Our target was a DinB family protein from a Dehalococcoidia bacterium, with this sequence: MDARDLLRAQLAWVHQLLDGTMSDCSQETADFQAEGWTVNPISGIYAHIPMTQDGIVHGLVQGRPTLLEAAGWAERLGIEAAGPRDDSSWAGKRFDLAVVRDYAAAVQSATDAFLADASDEVLERSMETPMGQQRALDVLANVGVTHVASHWGEIAALRGVQGEKGLPF

We started from this 80-residue minibinder: SADLEVAARLYRKLYRAGRFEGDPEKVERLALTPEERRILRRMVRRYEREGGSAELFYRSVGDFVAFALFLRRFAEEELR

Predicted complex (target, then binder):
């Protein structure tokens, strides 16, 4: 198994876990934010996950427009398609879970197709990042997988705080 | 180019400061060279043209993906 195969397996696994956690989450639970909380509502965190992966795979690695910008997802999510990526696009906001789930599926499908088809040259290309020079494959592995898993855990914890099952284990 | 080299040093300084720092004023007050400060002002103006704010810029430099995407656009369109 090469590094690309491991990365594809890890991304598929964390998205399966995320989808499982969200599959029986009500819109009411996902939109809830208690008075005084600084943590974002679950539906905002959920939307943030595919937005970030879309940005990594298309924007950062490939230098291409994201699906959010180019494939009509910003309109469906009710947000601005272009401009700086910052907290204002999702933080504190609520999103329709069905739309987010469809968007997340589209992003994961595009990610897996890219990883299956990309040349070794593309994946091994060195990139300047805020942490210095890194290979495209290393950015996808170190930042992409960790981001999904971390926010999945955050969502599960917020479900648990609301009296629902948290992590599936 | 010289501006790209200054920007690369600035990127790392901003990111290192912003990873766990919750106070944007502390990120804004980083000790920077005059050239770094000039490039930083251009970054903030670009970010504002894109619909952000200076406060959100300094709050966001610790987010690797958001900052990396902005830096690519900035370098390609402002520093050529």
């Amino acid at each position: 198994m090469d590094a690309r195969d491991l990365l594809r397996a890890q991304l598929a696994w964390v998205h399966q876990l995320l989808d499982g956690t969200m599959s029986d989450c009500s819109q009411e639970t996902a939109d809830f934010q208690a008075e005084g909380w600084t943590v974002n509502p679950i539906s905002g965190i959920y939307a943030h996950i595919p937005m970030t992966q879309d940005g990594i795979v298309h924007g950062l690695v490939q230098g291409r427009p994201t699906l959010l910008e180019a494939a009509g997802w910003a309109e469906r999510l009710g947000i601005e398609a272009a401009g700086p990526r910052d907290d204002s696009s999702w933080a504190g906001k609520r999103f329709d879970l069905a739309v987010v789930r469809d968007y997340a599926a589209a992003v994961q499908s595009a990610t897996d197709a890219f990883l299956a088809d990309a040349s070794d040259e593309v994946l091994e290309r060195s990139m300047e990042t805020p942490m210095g020079q890194q290979r495209a494959l290393d950015v996808l592995a170190n930042v992409g997988v960790t981001h999904v898993a971390s926010h999945w855990g955050e969502i599960a914890a917020l479900r648990g705080v609301q009296g629902e099952k948290g992590l599936p284990f | 180019s010289a501006d790209l080299e200054v920007a690369a040093r600035l990127y790392r300084k901003l990111y290192r400061a912003g990873r766990f720092e919750g106070d944007p004023e502390k990120v804004e007050r980083l000790a920077l060279t005059p050239e770094e400060r000039r490039i930083l002002r251009r970054m903030v103006r670009r970010y504002e043209r894109e619909g952000g704010s200076a406060e959100l810029f300094y709050r966001s430099v610790g987010d690797f993906v958001a900052f990396a995407l902005f830096l690519r656009r900035f370098a390609e369109e402002e520093l050529r």

The site on the target spanned a helical patch around Ile56, Gly59 and Leu60, a loop around Pro84, and a stretch from strand residue Glu128 into a loop carrying Pro130 and Met131. The binder approached mainly with its first and fifth helices. Every structure and every effect on binding you'll hear about was computed, not measured.

## Candidate 1

We begin with Gly51Asp plus Phe64Met, and the predicted direction for binding was downward. Binder Gly51, in a loop, had only grazed target Pro84, while Phe64, on helix five, had rested against target Thr129, Pro130, Met131 and Val143. The variant had no reliable pose, and we couldn't separate the two changes.

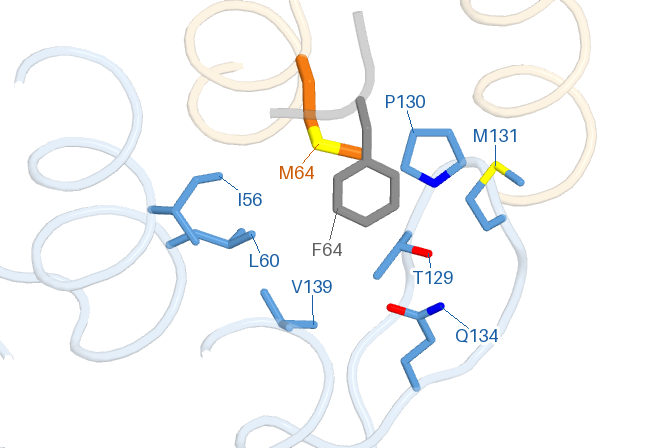
Phe64Met near target Ile56, Pro130 and Met131, with the old side chain gray, the new one orange and target residues blue. Dashes in these pictures mark polar contacts in a single prediction; the text goes by what most predictions agree on, which may be fewer bonds.

## Candidate 2

Were the binder to take on Arg72Ala, the expected result would be a loss of binding. From helix five, Arg72 had hydrogen-bonded to the backbone of target Gly59 and Leu60. Alanine's side chain cannot do that, which may be why no dependable pose emerged.

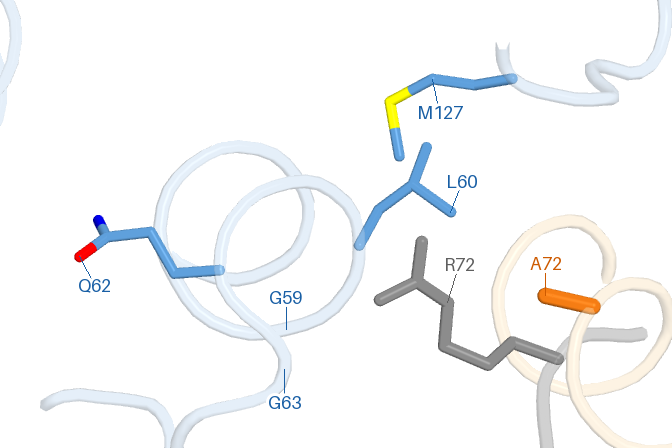
Arg72Ala beside target Gly59 and Leu60.

## Candidate 3

For the Arg73Leu variant, predicted affinity declined sharply. Arg73, also on helix five, had no consistent contact with the target, yet the variant could not be placed with confidence. The contacts didn't explain this one.

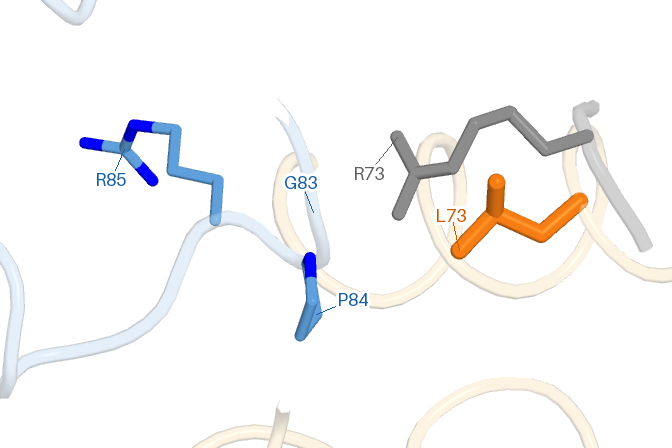
Arg73Leu, overlaid on the earlier design's pose, with target Gly83, Pro84 and Arg85.

## Candidate 4

Next came Arg72Leu, and the computed call was strongly unfavorable. Again the pose was uncertain. Leucine offers more bulk than alanine but still no side-chain donor, suggesting that those hydrogen bonds to the target backbone mattered.

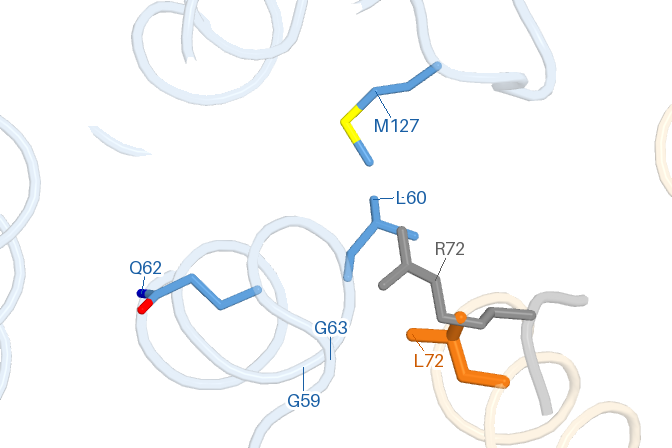
Leu replacing Arg72 near target Gly59, Leu60 and Gly63.

## Candidate 5

With Leu71Tyr, predicted binding moved sharply upward. On helix five, leucine had only brushed target Pro130, whereas tyrosine lay against Glu128. Its longer reach and polar tip plausibly suited that charged edge of the site.

Elsewhere, binder Arg12 picked up target Gly132, and Phe64 traded Val143 for Ile56. Binder Asp63 came near the like-charged target Asp87, without erasing the gain. This became the current lead.

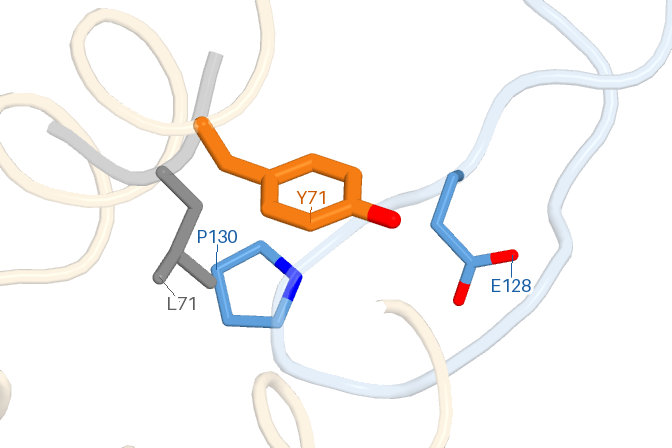
Leu71Tyr with target Glu128 and Pro130.

## Candidate 6

Adding Tyr15Trp and Arg72Glu to the current lead brought a large predicted loss of binding. On helix one, tryptophan kept tyrosine's contacts with target Pro130 and Met131. Glu72 touched Leu60 but lacked arginine's hydrogen bond to its backbone and the contact with Gly63. Binder Phe64 also lost target Thr129. The missing donor fitted the earlier results at position 72, though tryptophan may have contributed.

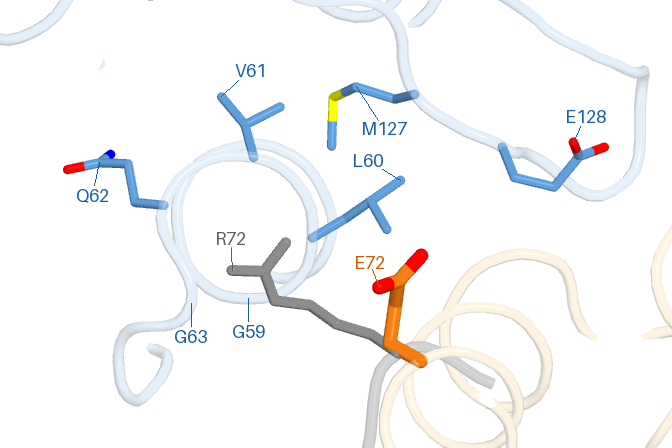
Arg72Glu beside target Gly59, Leu60 and Gly63.

## Candidate 7

For the variant with Arg12Val and Glu50Phe, modelled affinity fell steeply. Arg12, on helix one, had formed a salt bridge with target Glu128 and touched Gly132, while Glu50, on helix three, had scarcely reached Pro84. No trustworthy pose remained. Removing the salt bridge was a plausible cause, but neither change was tested alone.

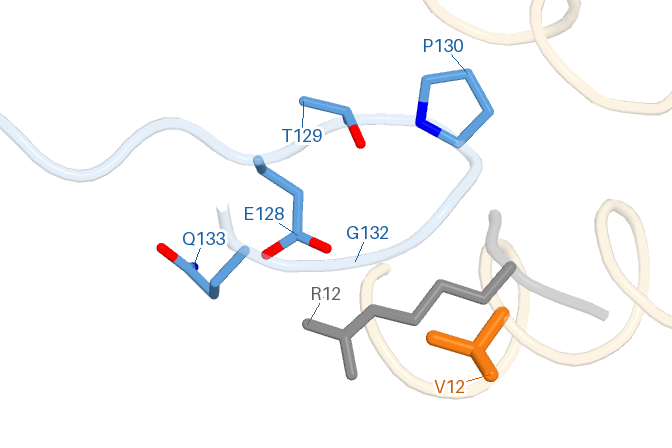
Arg12Val, overlaid on the earlier design's pose, near target Glu128 and Gly132.

## Candidate 8

Phe64Leu was evaluated next, and the prediction was unfavorable. Phenylalanine had spanned target Ile56, Thr129, Pro130 and Met131, but leucine kept only Pro130. Binder Arg12 gained contact with that proline as Ala68 lost it. The broad ring apparently bridged the target's helix and loop in a way a smaller side chain couldn't.

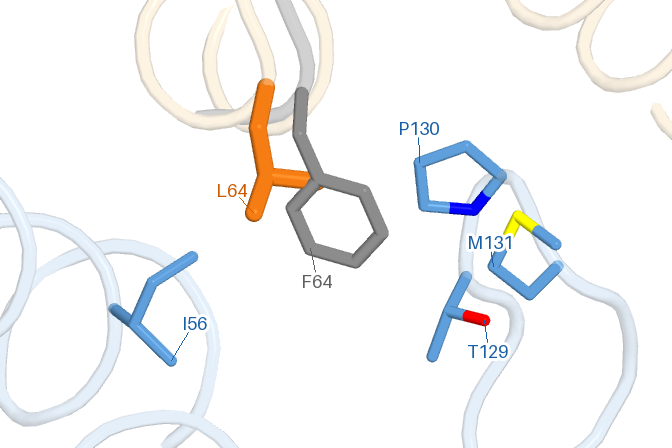
Phe64Leu among target Ile56, Thr129, Pro130 and Met131.

## Candidate 9

Tyr47Trp with Leu69Gln sent predicted binding far downward. On helix three, tryptophan sat on target Pro84, as tyrosine had. On helix five, Leu69 had covered target Gly59 and Leu60, while glutamine touched Gly55 and Gly59.

Binder Ser60 gained a hydrogen bond to the backbone of target Arg85, but among other shifts, binder Tyr15 lost Met131 and Ala68 lost Pro130. A polar amide may have suited the nonpolar patch poorly, although the pairing left the cause open.

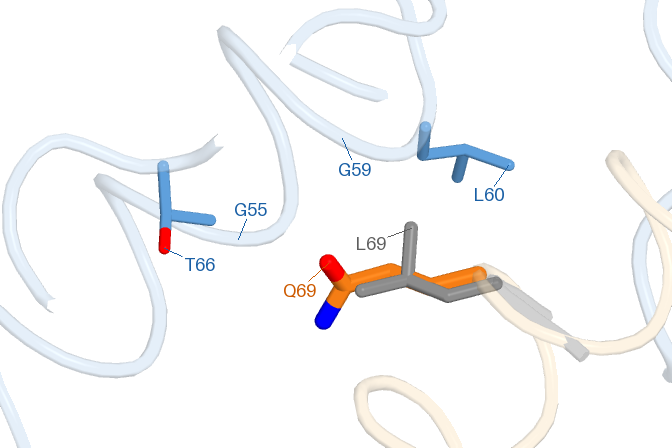
Leu69Gln against target Gly55, Gly59 and Leu60.

## Candidate 10

Were the current lead to take on Tyr15Ile, we would expect much weaker binding. Tyrosine had covered target Pro130 and Met131, and isoleucine reached only the proline. Binder Tyr11, Arg12 and Phe64 lost contacts with target Glu128, Gly132 and Ile56, respectively. The shorter, branched side chain probably supported this loop less well.

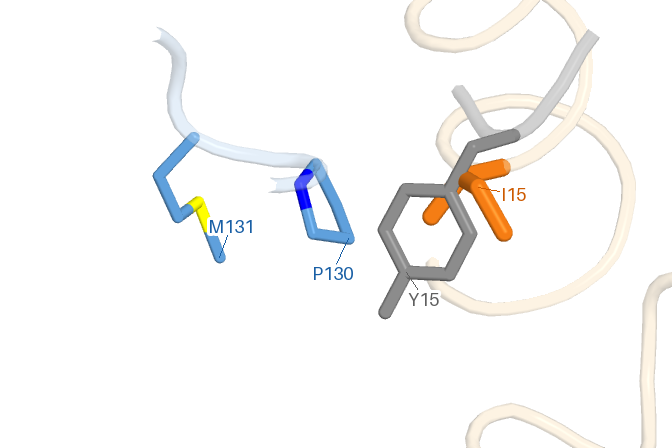
Tyr15Ile beside target Pro130 and Met131.

## Candidate 11

For Tyr11Arg with Leu56Val, computed affinity dropped substantially. On helix one, arginine kept tyrosine's packing against target Glu128, Thr129 and Pro130, adding a salt bridge to Glu128 and hydrogen bonds to the backbone of Glu128 and Thr129. On helix four, Leu56 had touched target Pro84, Arg85 and Asp86, but valine retained only Asp86.

So extra polar contacts didn't guarantee a better prediction. The lost packing, or the cost of crowding another arginine beside binder Arg12, may have outweighed them.

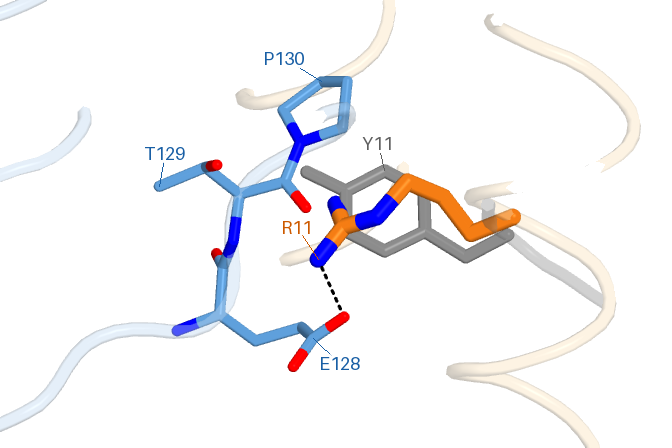
Tyr11Arg along target Glu128, Thr129 and Pro130.

## Candidate 12

We then looked at Phe20Trp, and the computed call was neutral. Phe20, on helix one, had just skimmed target Met131, and tryptophan made no lasting contact. Presumably little was at stake there. The current lead stayed.

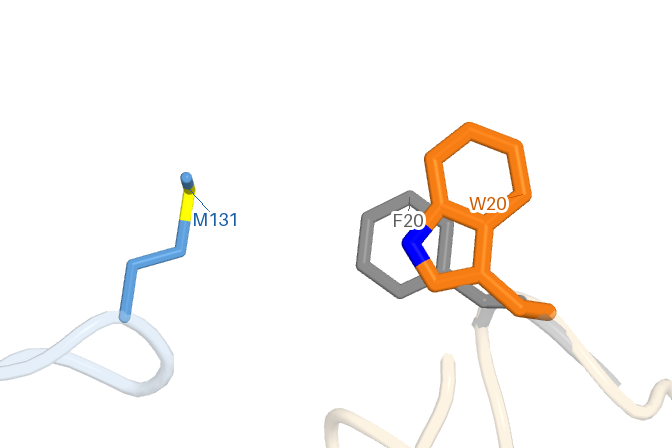
Phe20Trp near target Met131.

## Candidate 13

With Ser60Asp, predicted binding went down. Serine, on helix four, had rested against target Asp86. Aspartate put a negative charge beside that same acid, and binder Leu56 lost its contact there too. Repulsion was the likely explanation.

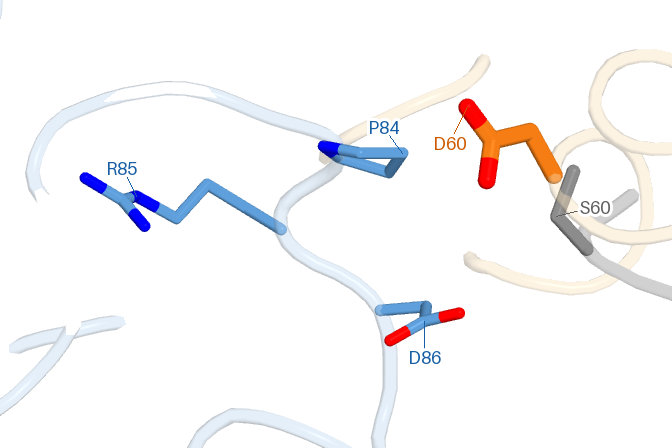
Ser60Asp facing target Pro84, Arg85 and Asp86.

## Candidate 14

Taking on Tyr11Met and Val65Thr gave an expected improvement in binding. Methionine kept tyrosine's contacts with target Glu128, Thr129 and Pro130. On helix five, threonine kept valine's contacts with target Gly55 and Ile56 but not Thr52, and binder Arg72 lost target Gly63.

Flexible methionine may have fitted more comfortably, but the contacts didn't account for the gain, and neither change could claim it alone. Both went into the current lead.

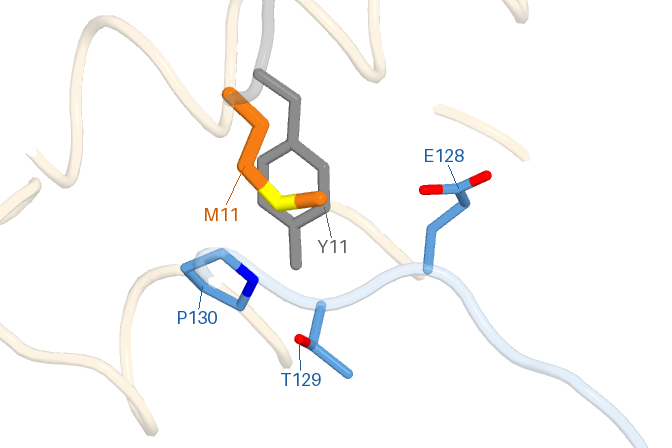
Tyr11Met against target Glu128, Thr129 and Pro130.

## Candidate 15

For the Phe20Tyr variant, predicted affinity held about steady. Neither ring engaged the target consistently, so the added hydroxyl apparently had nothing to work with. We kept phenylalanine.

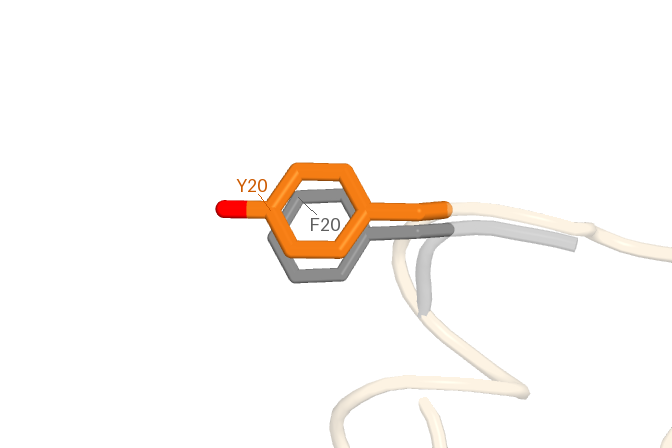
Phe20Tyr, with no target residue close enough to draw.

## What the predictions favored

The best design overall was candidate 14, carrying Tyr11Met, Val65Thr and Leu71Tyr. It had a confidently modelled interface and far better predicted binding than the start.

Here is its sequence: SADLEVAARLMRKLYRAGRFEGDPEKVERLALTPEERRILRRMVRRYEREGGSAELFYRSVGDFTAFALFYRRFAEEELR

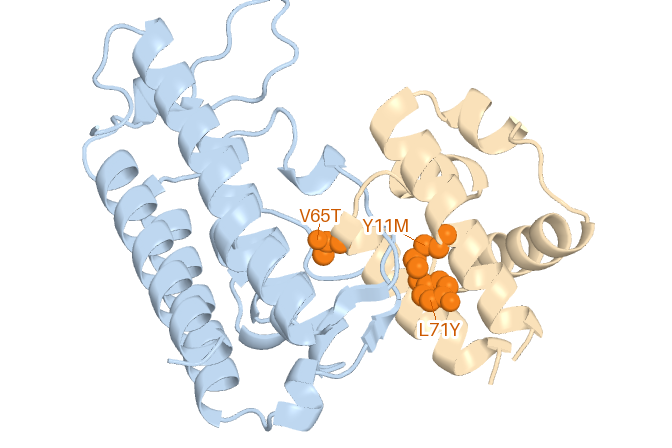
The final complex, with the target pale blue, the binder pale orange and the changed side chains as orange spheres.

So what did this target want? The predictions favored aromatic rings at binder positions 15 and 64, covering target Pro130 and Met131, with Phe64 also reaching Ile56. Beside target Glu128, they favored tyrosine at binder position 71. They also favored Arg72, donating a hydrogen bond to the backbone of target Leu60.

With less certainty, because the evidence came from paired changes, they supported the binder's Arg12 salt bridge, Leu69 on the helical patch, Leu56 against the Pro84 loop, and Met11 together with Thr65. Position 20 tolerated each aromatic tried.

The things to avoid were smaller aliphatic side chains at 15 or 64, losing the donor at 72, an acid at 60 facing target Asp86, and, for reasons the contacts didn't reveal, leucine in place of Arg73.